The starting design is a nanobody of 114 residues that rests its three binding loops, CDR1 to CDR3, against the strands and lysine-rich loops of a bacterial acetyltransferase. Every structure and binding effect described here is computed, not measured.

Target: MLSYLRYIMKNIIEILDVYGFLGIIRLFRDKLFTILYFNNARIIRCPVYIRGKKKIVGCKNLTTGVNLRIDIIGKGVLKIGDNVQLNDYVHIGVVNSVIIEDNVLIASKVFITDHNHGKYKGEVQSNPLENPINRTLDNKAVLIKKNAWIGEYVSVMPGVTIGEGSVVGAMSVVTKDIPDYAIAVGSPAKVIKSFNFNTNNWK

Starting nanobody: QVQLVESGGGLVQAEGSLRLSCLVSGDIDSSYVIGWYRQAPGKQREFVARIFSEGDTEYADSVRGRFTISKDNSKKTLYLQMGSLQPEDTAVYYCRLISNRIYWGQGTQVTVSS

Residues are numbered sequentially along each chain, not by an antibody scheme. In the binder's CDR1, D29 forms a salt bridge with target K79, and V33 lies against target V77. Binder F47, in the framework, and R50 and E58, in CDR2, gather around target K75, while binder F52 covers target K55 and V57. In CDR3, R96 hydrogen-bonds to target N96, I98 sits on target V77 and I99, and R101 leans on target L143.

Each round edits the binder and compares the result with the parent sequence, meaning the best design so far.

## Round 1: E58D and R101S

What happens with E58D in CDR2 and R101S in CDR3?

Prediction: Together they strengthen binding in silico. The shorter D58 keeps the salt bridge to target K75 and also packs against it. S101 only grazes target I99 and L143, but removes a positive charge near target K145, and binder R50 is no longer close to target K55. Less repulsion may explain the gain, though neither edit can be credited alone. Both carry forward.

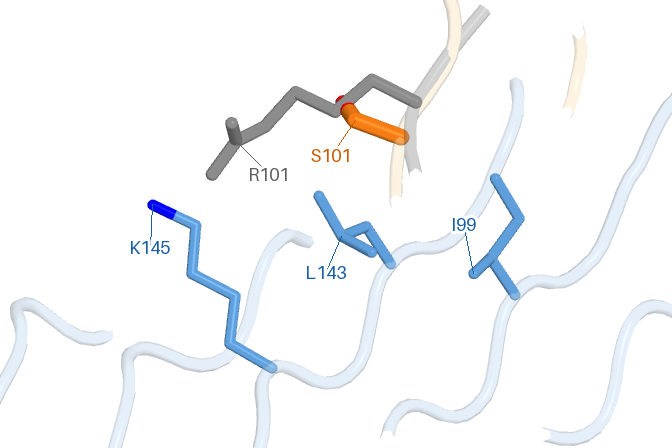
R101S near target I99, L143 and K145, with the old side chain gray, the new one orange and target residues blue. These views use one predicted model apiece and draw its polar contacts as dashes; the text goes by what most predictions agree on, which may be fewer bonds.

## Round 2: S31Y

How does S31Y, in CDR1, affect the design?

Prediction: It scores far below the parent sequence. The small serine just brushes target V57, G58 and K79, and with tyrosine no reliable binding pose emerges. There may be too little room for a ring. S31 stays.

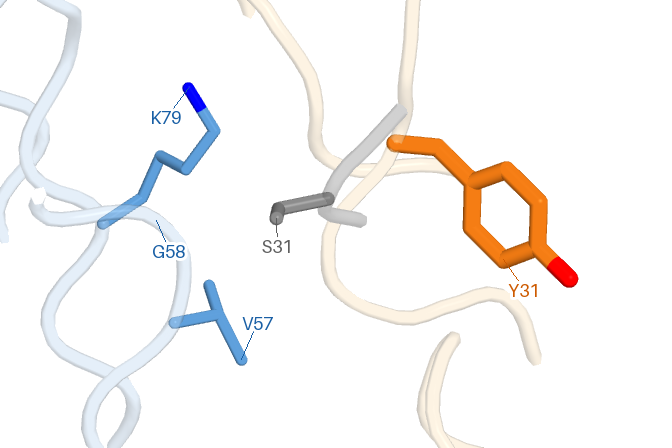
S31Y laid onto the parent's pose, near target V57, G58 and K79.

## Round 3: N100K

What does N100K do in CDR3?

Prediction: Computed binding goes down. Asparagine and lysine both make only glancing contact with target I99, E101 and L143, and the lysine forms no salt bridge with that glutamate. The contacts leave the decline unexplained, and N100 is kept.

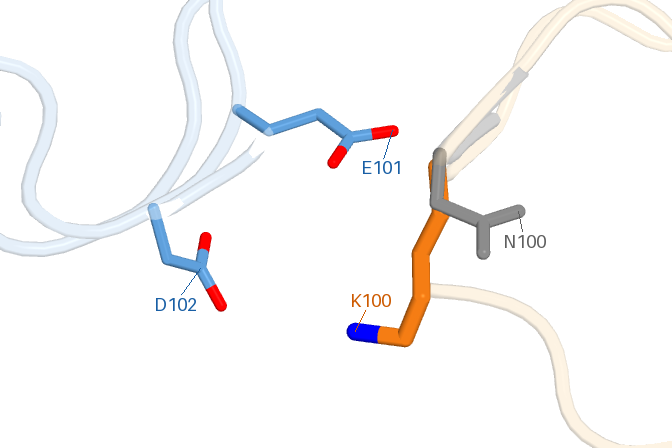
N100K beside target E101 and D102.

## Round 4: R50K

What follows from R50K, which exchanges one positive CDR2 side chain for another?

Prediction: The edit is predicted to weaken binding sharply. Arginine packs against target K75 and hydrogen-bonds to its backbone, whereas the lysine variant has no dependable pose. Lysine keeps the charge but lacks arginine's flat, far-reaching tip, which may be what this spot uses. The edit is dropped.

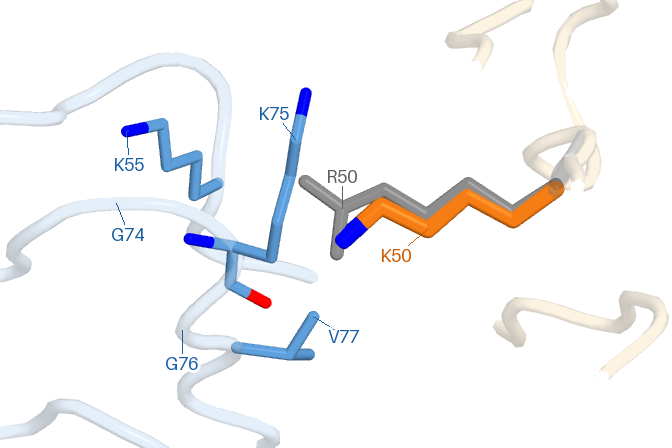
R50K laid onto the parent's pose, near target K55, K75 and V77.

## Round 5: I102F

How does the design respond to I102F in CDR3?

Prediction: The variant outperforms the parent sequence in silico. Isoleucine rests on target I99 alone, while phenylalanine spreads across target S97, I99, A141, V142 and L143. The broad ring probably covers this largely nonpolar patch more fully. Binder Y59 also gains a backbone hydrogen bond to target K75. F102 joins the parent sequence.

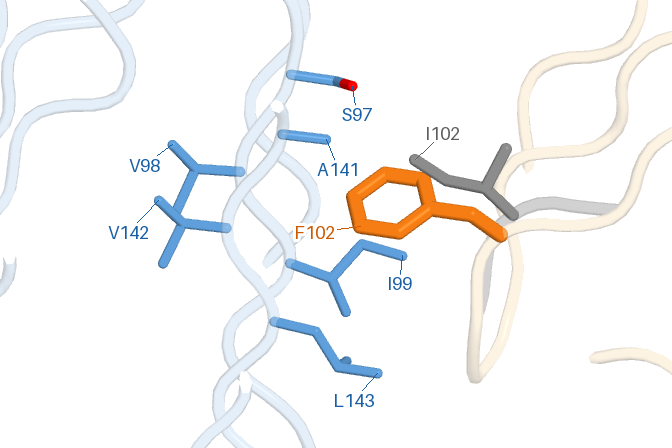
I102F among target S97, I99, A141, V142 and L143.

## Round 6: R50Y

What is the effect of R50Y in CDR2?

Prediction: Computed binding goes up. Tyrosine preserves arginine's packing on target K75 and the hydrogen bond to its backbone, then adds a hydrogen bond to target K55 and packing on target V77. A neutral ring with a polar tip plausibly suits these lysines better than another positive charge.

Elsewhere, binder D58 gains a salt bridge to target K55, binder F52 settles against the same lysine, and the backbone of binder S31 hydrogen-bonds to target K79. Y50 carries forward.

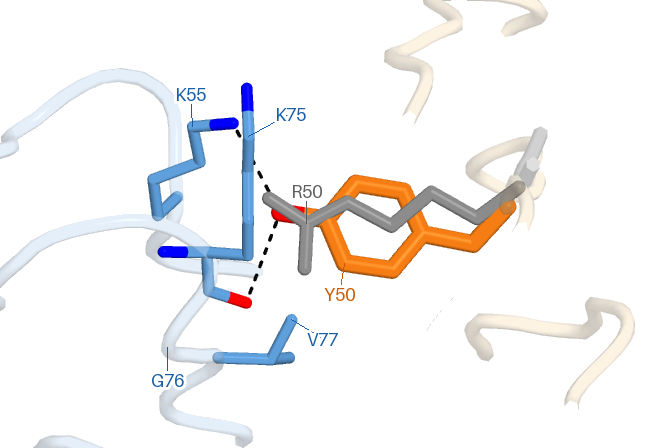
R50Y beside target K55, K75 and V77.

## Round 7: Y50H and F52W

How do Y50H and F52W fare together in CDR2?

Prediction: The pair scores below the parent sequence. W52 lies on target K55 and V57, as phenylalanine does. H50, however, hardly reaches target K75 and V77 and loses tyrosine's hydrogen bonds. That makes the shorter histidine the likelier cause, although the edits are not tested separately. Neither is kept.

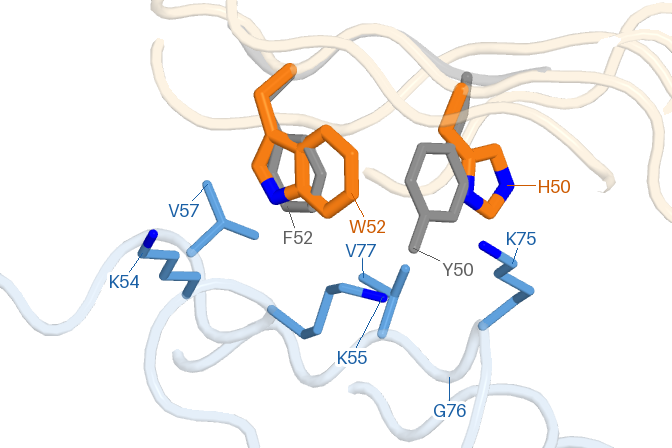
Y50H and F52W near target K55, V57, K75 and V77.

## Round 8: S99E

What comes of S99E in CDR3?

Prediction: It is predicted to be highly damaging. Binder S99 hydrogen-bonds to target K79 through its backbone. A glutamate might seem a natural partner for that lysine, yet the variant finds no convincing pose. The larger, charged side chain may disturb the loop's close approach, so serine remains.

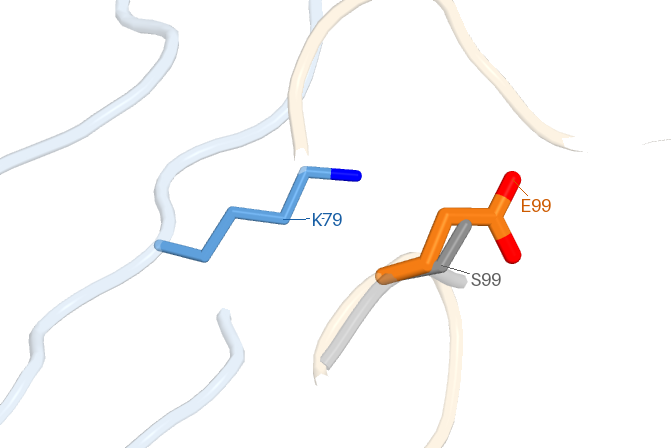
S99E laid onto the parent's pose, beside target K79.

## Round 9: F52L

What does F52L change in CDR2?

Prediction: The edit is predicted to be tolerated, scoring about level with the parent sequence. Leucine keeps phenylalanine's contact with target V57 but gives up target K55. Binder R96 also loses its hydrogen bond to target N96, and binder I98 its packing on target V77. Nonpolar cover for V57 may be enough here. With no gain, F52 stays.

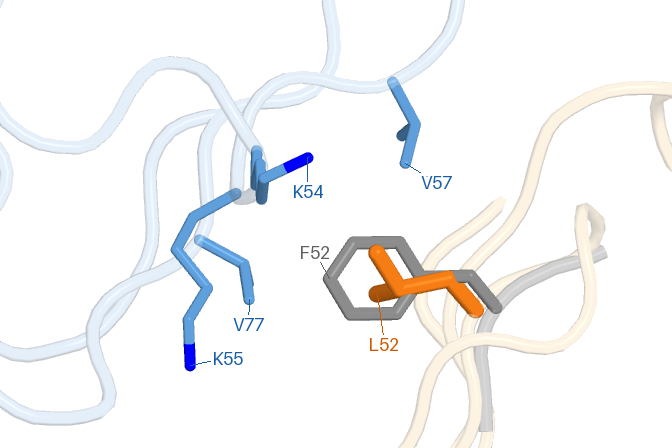
F52L near target K55 and V57.

## Round 10: F102Y

What happens when F102Y adds a hydroxyl to this CDR3 ring?

Prediction: Computed binding falls steeply. Tyrosine packs on the same patch as phenylalanine and adds hydrogen bonds to target S97 and to the backbone of target S97, I99 and V142. Meanwhile, binder S31 loses its backbone bond to target K79.

These contacts do not readily explain so large a fall. Burying a hydroxyl may cost more than its bonds return, a reminder that extra hydrogen bonds need not improve a design. F102 is retained.

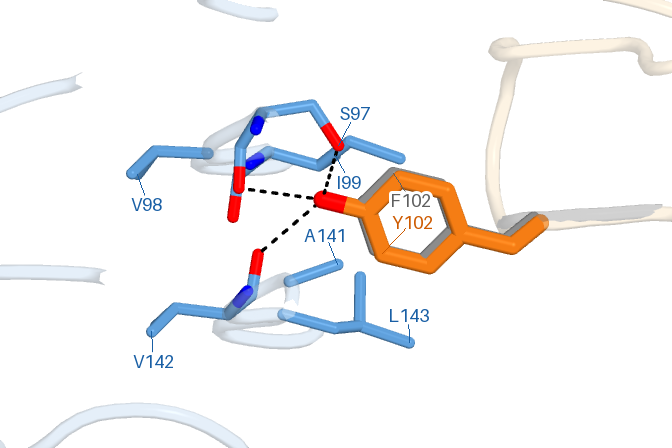
F102Y among target S97, I99, A141, V142 and L143.

## Round 11: D58W

How does D58W play out in CDR2?

Prediction: The variant underperforms in silico. Aspartate forms salt bridges with target K55 and K75, while tryptophan merely lies against target K54 and K55. Binder Y50 also loses its hydrogen bonds and its packing on target K75. The negative charge seems to hold this lysine cluster in place, and D58 stays.

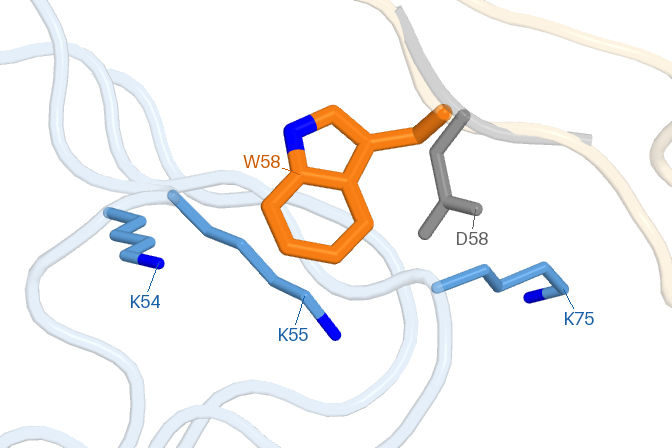
D58W near target K54, K55 and K75.

## Round 12: F52Y and I98P

What results from F52Y in CDR2 combined with I98P in CDR3?

Prediction: The combination scores far below the parent sequence. There, F52 covers target K55 and V57, and I98 covers target V77 and I99, but the variant cannot be placed with confidence. Proline could distort the loop, or the new hydroxyl could fit poorly, and this round cannot tell which. Both edits are discarded.

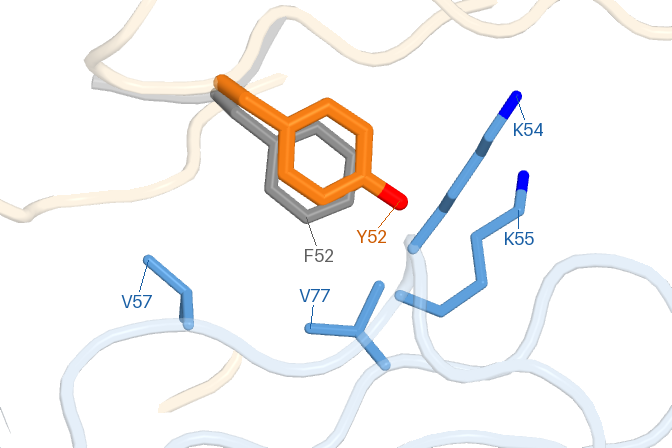
F52Y laid onto the parent's pose, near target K55, V57 and V77.

## Round 13: Y50L and F52L

What do Y50L and F52L do together in CDR2?

Prediction: They are predicted to weaken binding. L52 again touches only target V57, while L50 scarcely meets target K75 and V77 and cannot make tyrosine's hydrogen bonds. Binder D58 gains packing on target K55, but binder S31 loses its bond to target K79. Since F52L alone is about neutral, Y50L probably accounts for the decline. The parent sequence stands.

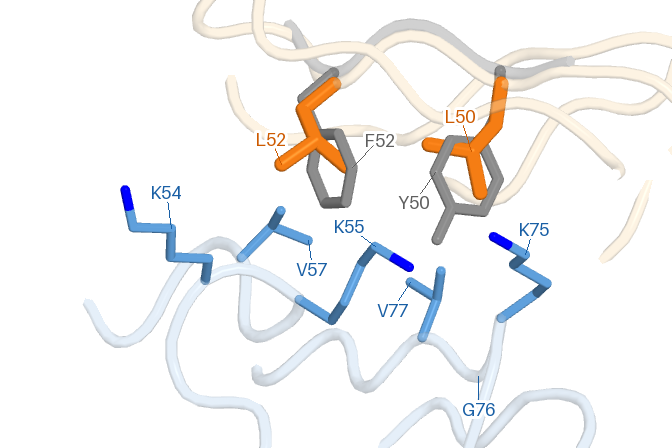
Y50L and F52L near target K55, V57, K75 and V77.

## Round 14: I98N

How does I98N, in CDR3, compare?

Prediction: Computed binding drops markedly. Asparagine trades isoleucine's packing on target V77 and I99 for a hydrogen bond to target S97. The pose shifts, and binder Y50 loses its hydrogen bonds to target K55 and K75. Nonpolar contact here appears to position the wider interface, so I98 is kept.

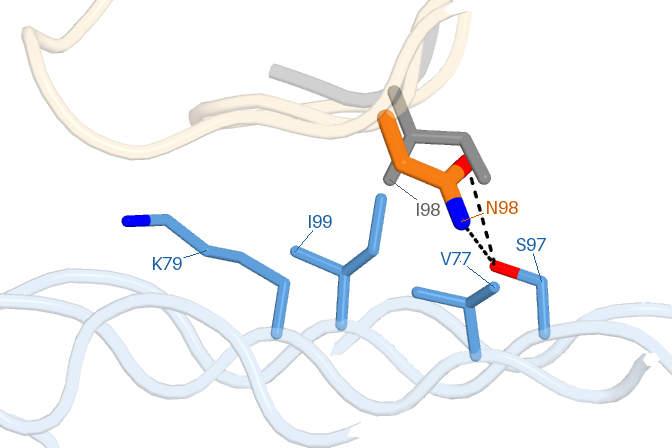
I98N near target V77, S97 and I99.

## Round 15: Y32V and F102V

What is the result of Y32V in CDR1 with F102V in CDR3?

Prediction: The variant badly underperforms in silico and has no trustworthy pose. In the parent sequence, Y32 only skims target V57, whereas F102 covers the patch around target I99 and L143. Valine is probably too small for that patch, but losing Y32 could also matter. Neither edit carries forward.

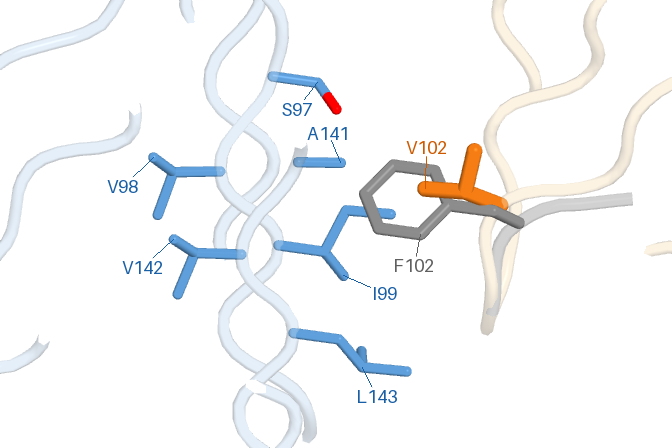
F102V among target S97, I99, A141, V142 and L143.

## Round 16: F52D

What does F52D bring to CDR2?

Prediction: It is predicted to weaken binding greatly. Phenylalanine lies on target K55 and V57, but aspartate holds no lasting contact with the target, despite the nearby lysines. Binder Y50 also loses its hold on target K75. As leucine is tolerated here, the position seems to need a nonpolar surface. F52 remains.

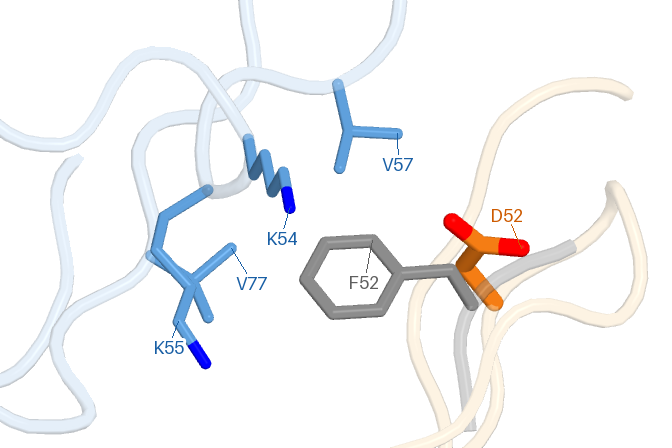
F52D near target K54, K55 and V57.

## Round 17: D29L

How does D29L, in CDR1, turn out?

Prediction: It scores far below the parent sequence. Aspartate forms a salt bridge with target K79, though it also sits near the like charge of target E101. Leucine can make no salt bridge, and the variant yields no reliable pose. The attraction probably outweighs the repulsion, and D29 stays.

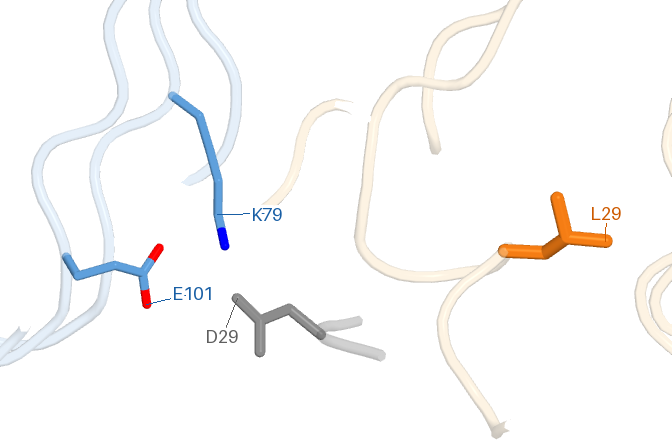
D29L laid onto the parent's pose, near target K79 and E101.

## What this target wants

The best design is the one from round 6, carrying R50Y, E58D, R101S and I102F. It scores far above the starting design, and its interface is predicted with confidence.

Final nanobody: QVQLVESGGGLVQAEGSLRLSCLVSGDIDSSYVIGWYRQAPGKQREFVAYIFSEGDTDYADSVRGRFTISKDNSKKTLYLQMGSLQPEDTAVYYCRLISNSFYWGQGTQVTVSS

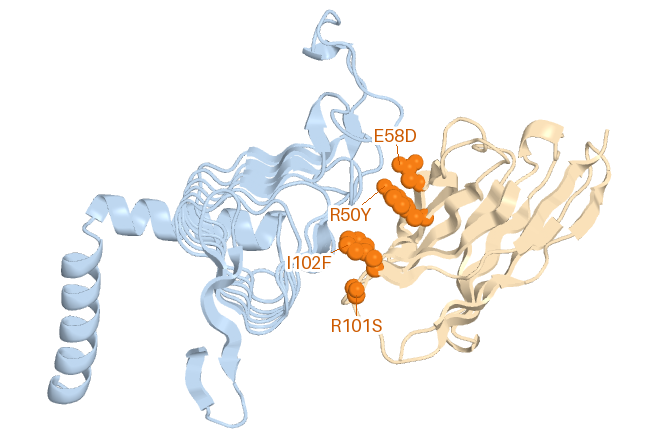
The whole final complex, with the target pale blue, the binder pale orange and the side chains that differ from the start as orange spheres.

Around the target's lysines, the predictions favor acidic residues in particular places: binder D58 between target K55 and K75, and binder D29 at target K79. At binder position 50 they favor tyrosine, which both packs and reaches far enough to hydrogen-bond to target K55 and K75.

On the target's nonpolar surfaces, they favor nonpolar side chains: phenylalanine or leucine at binder position 52 over target V57, isoleucine at 98 over target V77 and I99, and phenylalanine at 102 on the patch from target I99 to L143. Binder positions 31 and 99, whose backbones meet target K79, fare better as small serines than with the larger residues tried.

The predictions argue against lysine at binder positions 50 and 100, against replacing the acids at 29 and 58 with nonpolar residues, and against aspartate at 52, asparagine at 98 or even an added hydroxyl at 102. A nearby opposite charge or an extra hydrogen bond is not, by itself, enough to improve computed binding.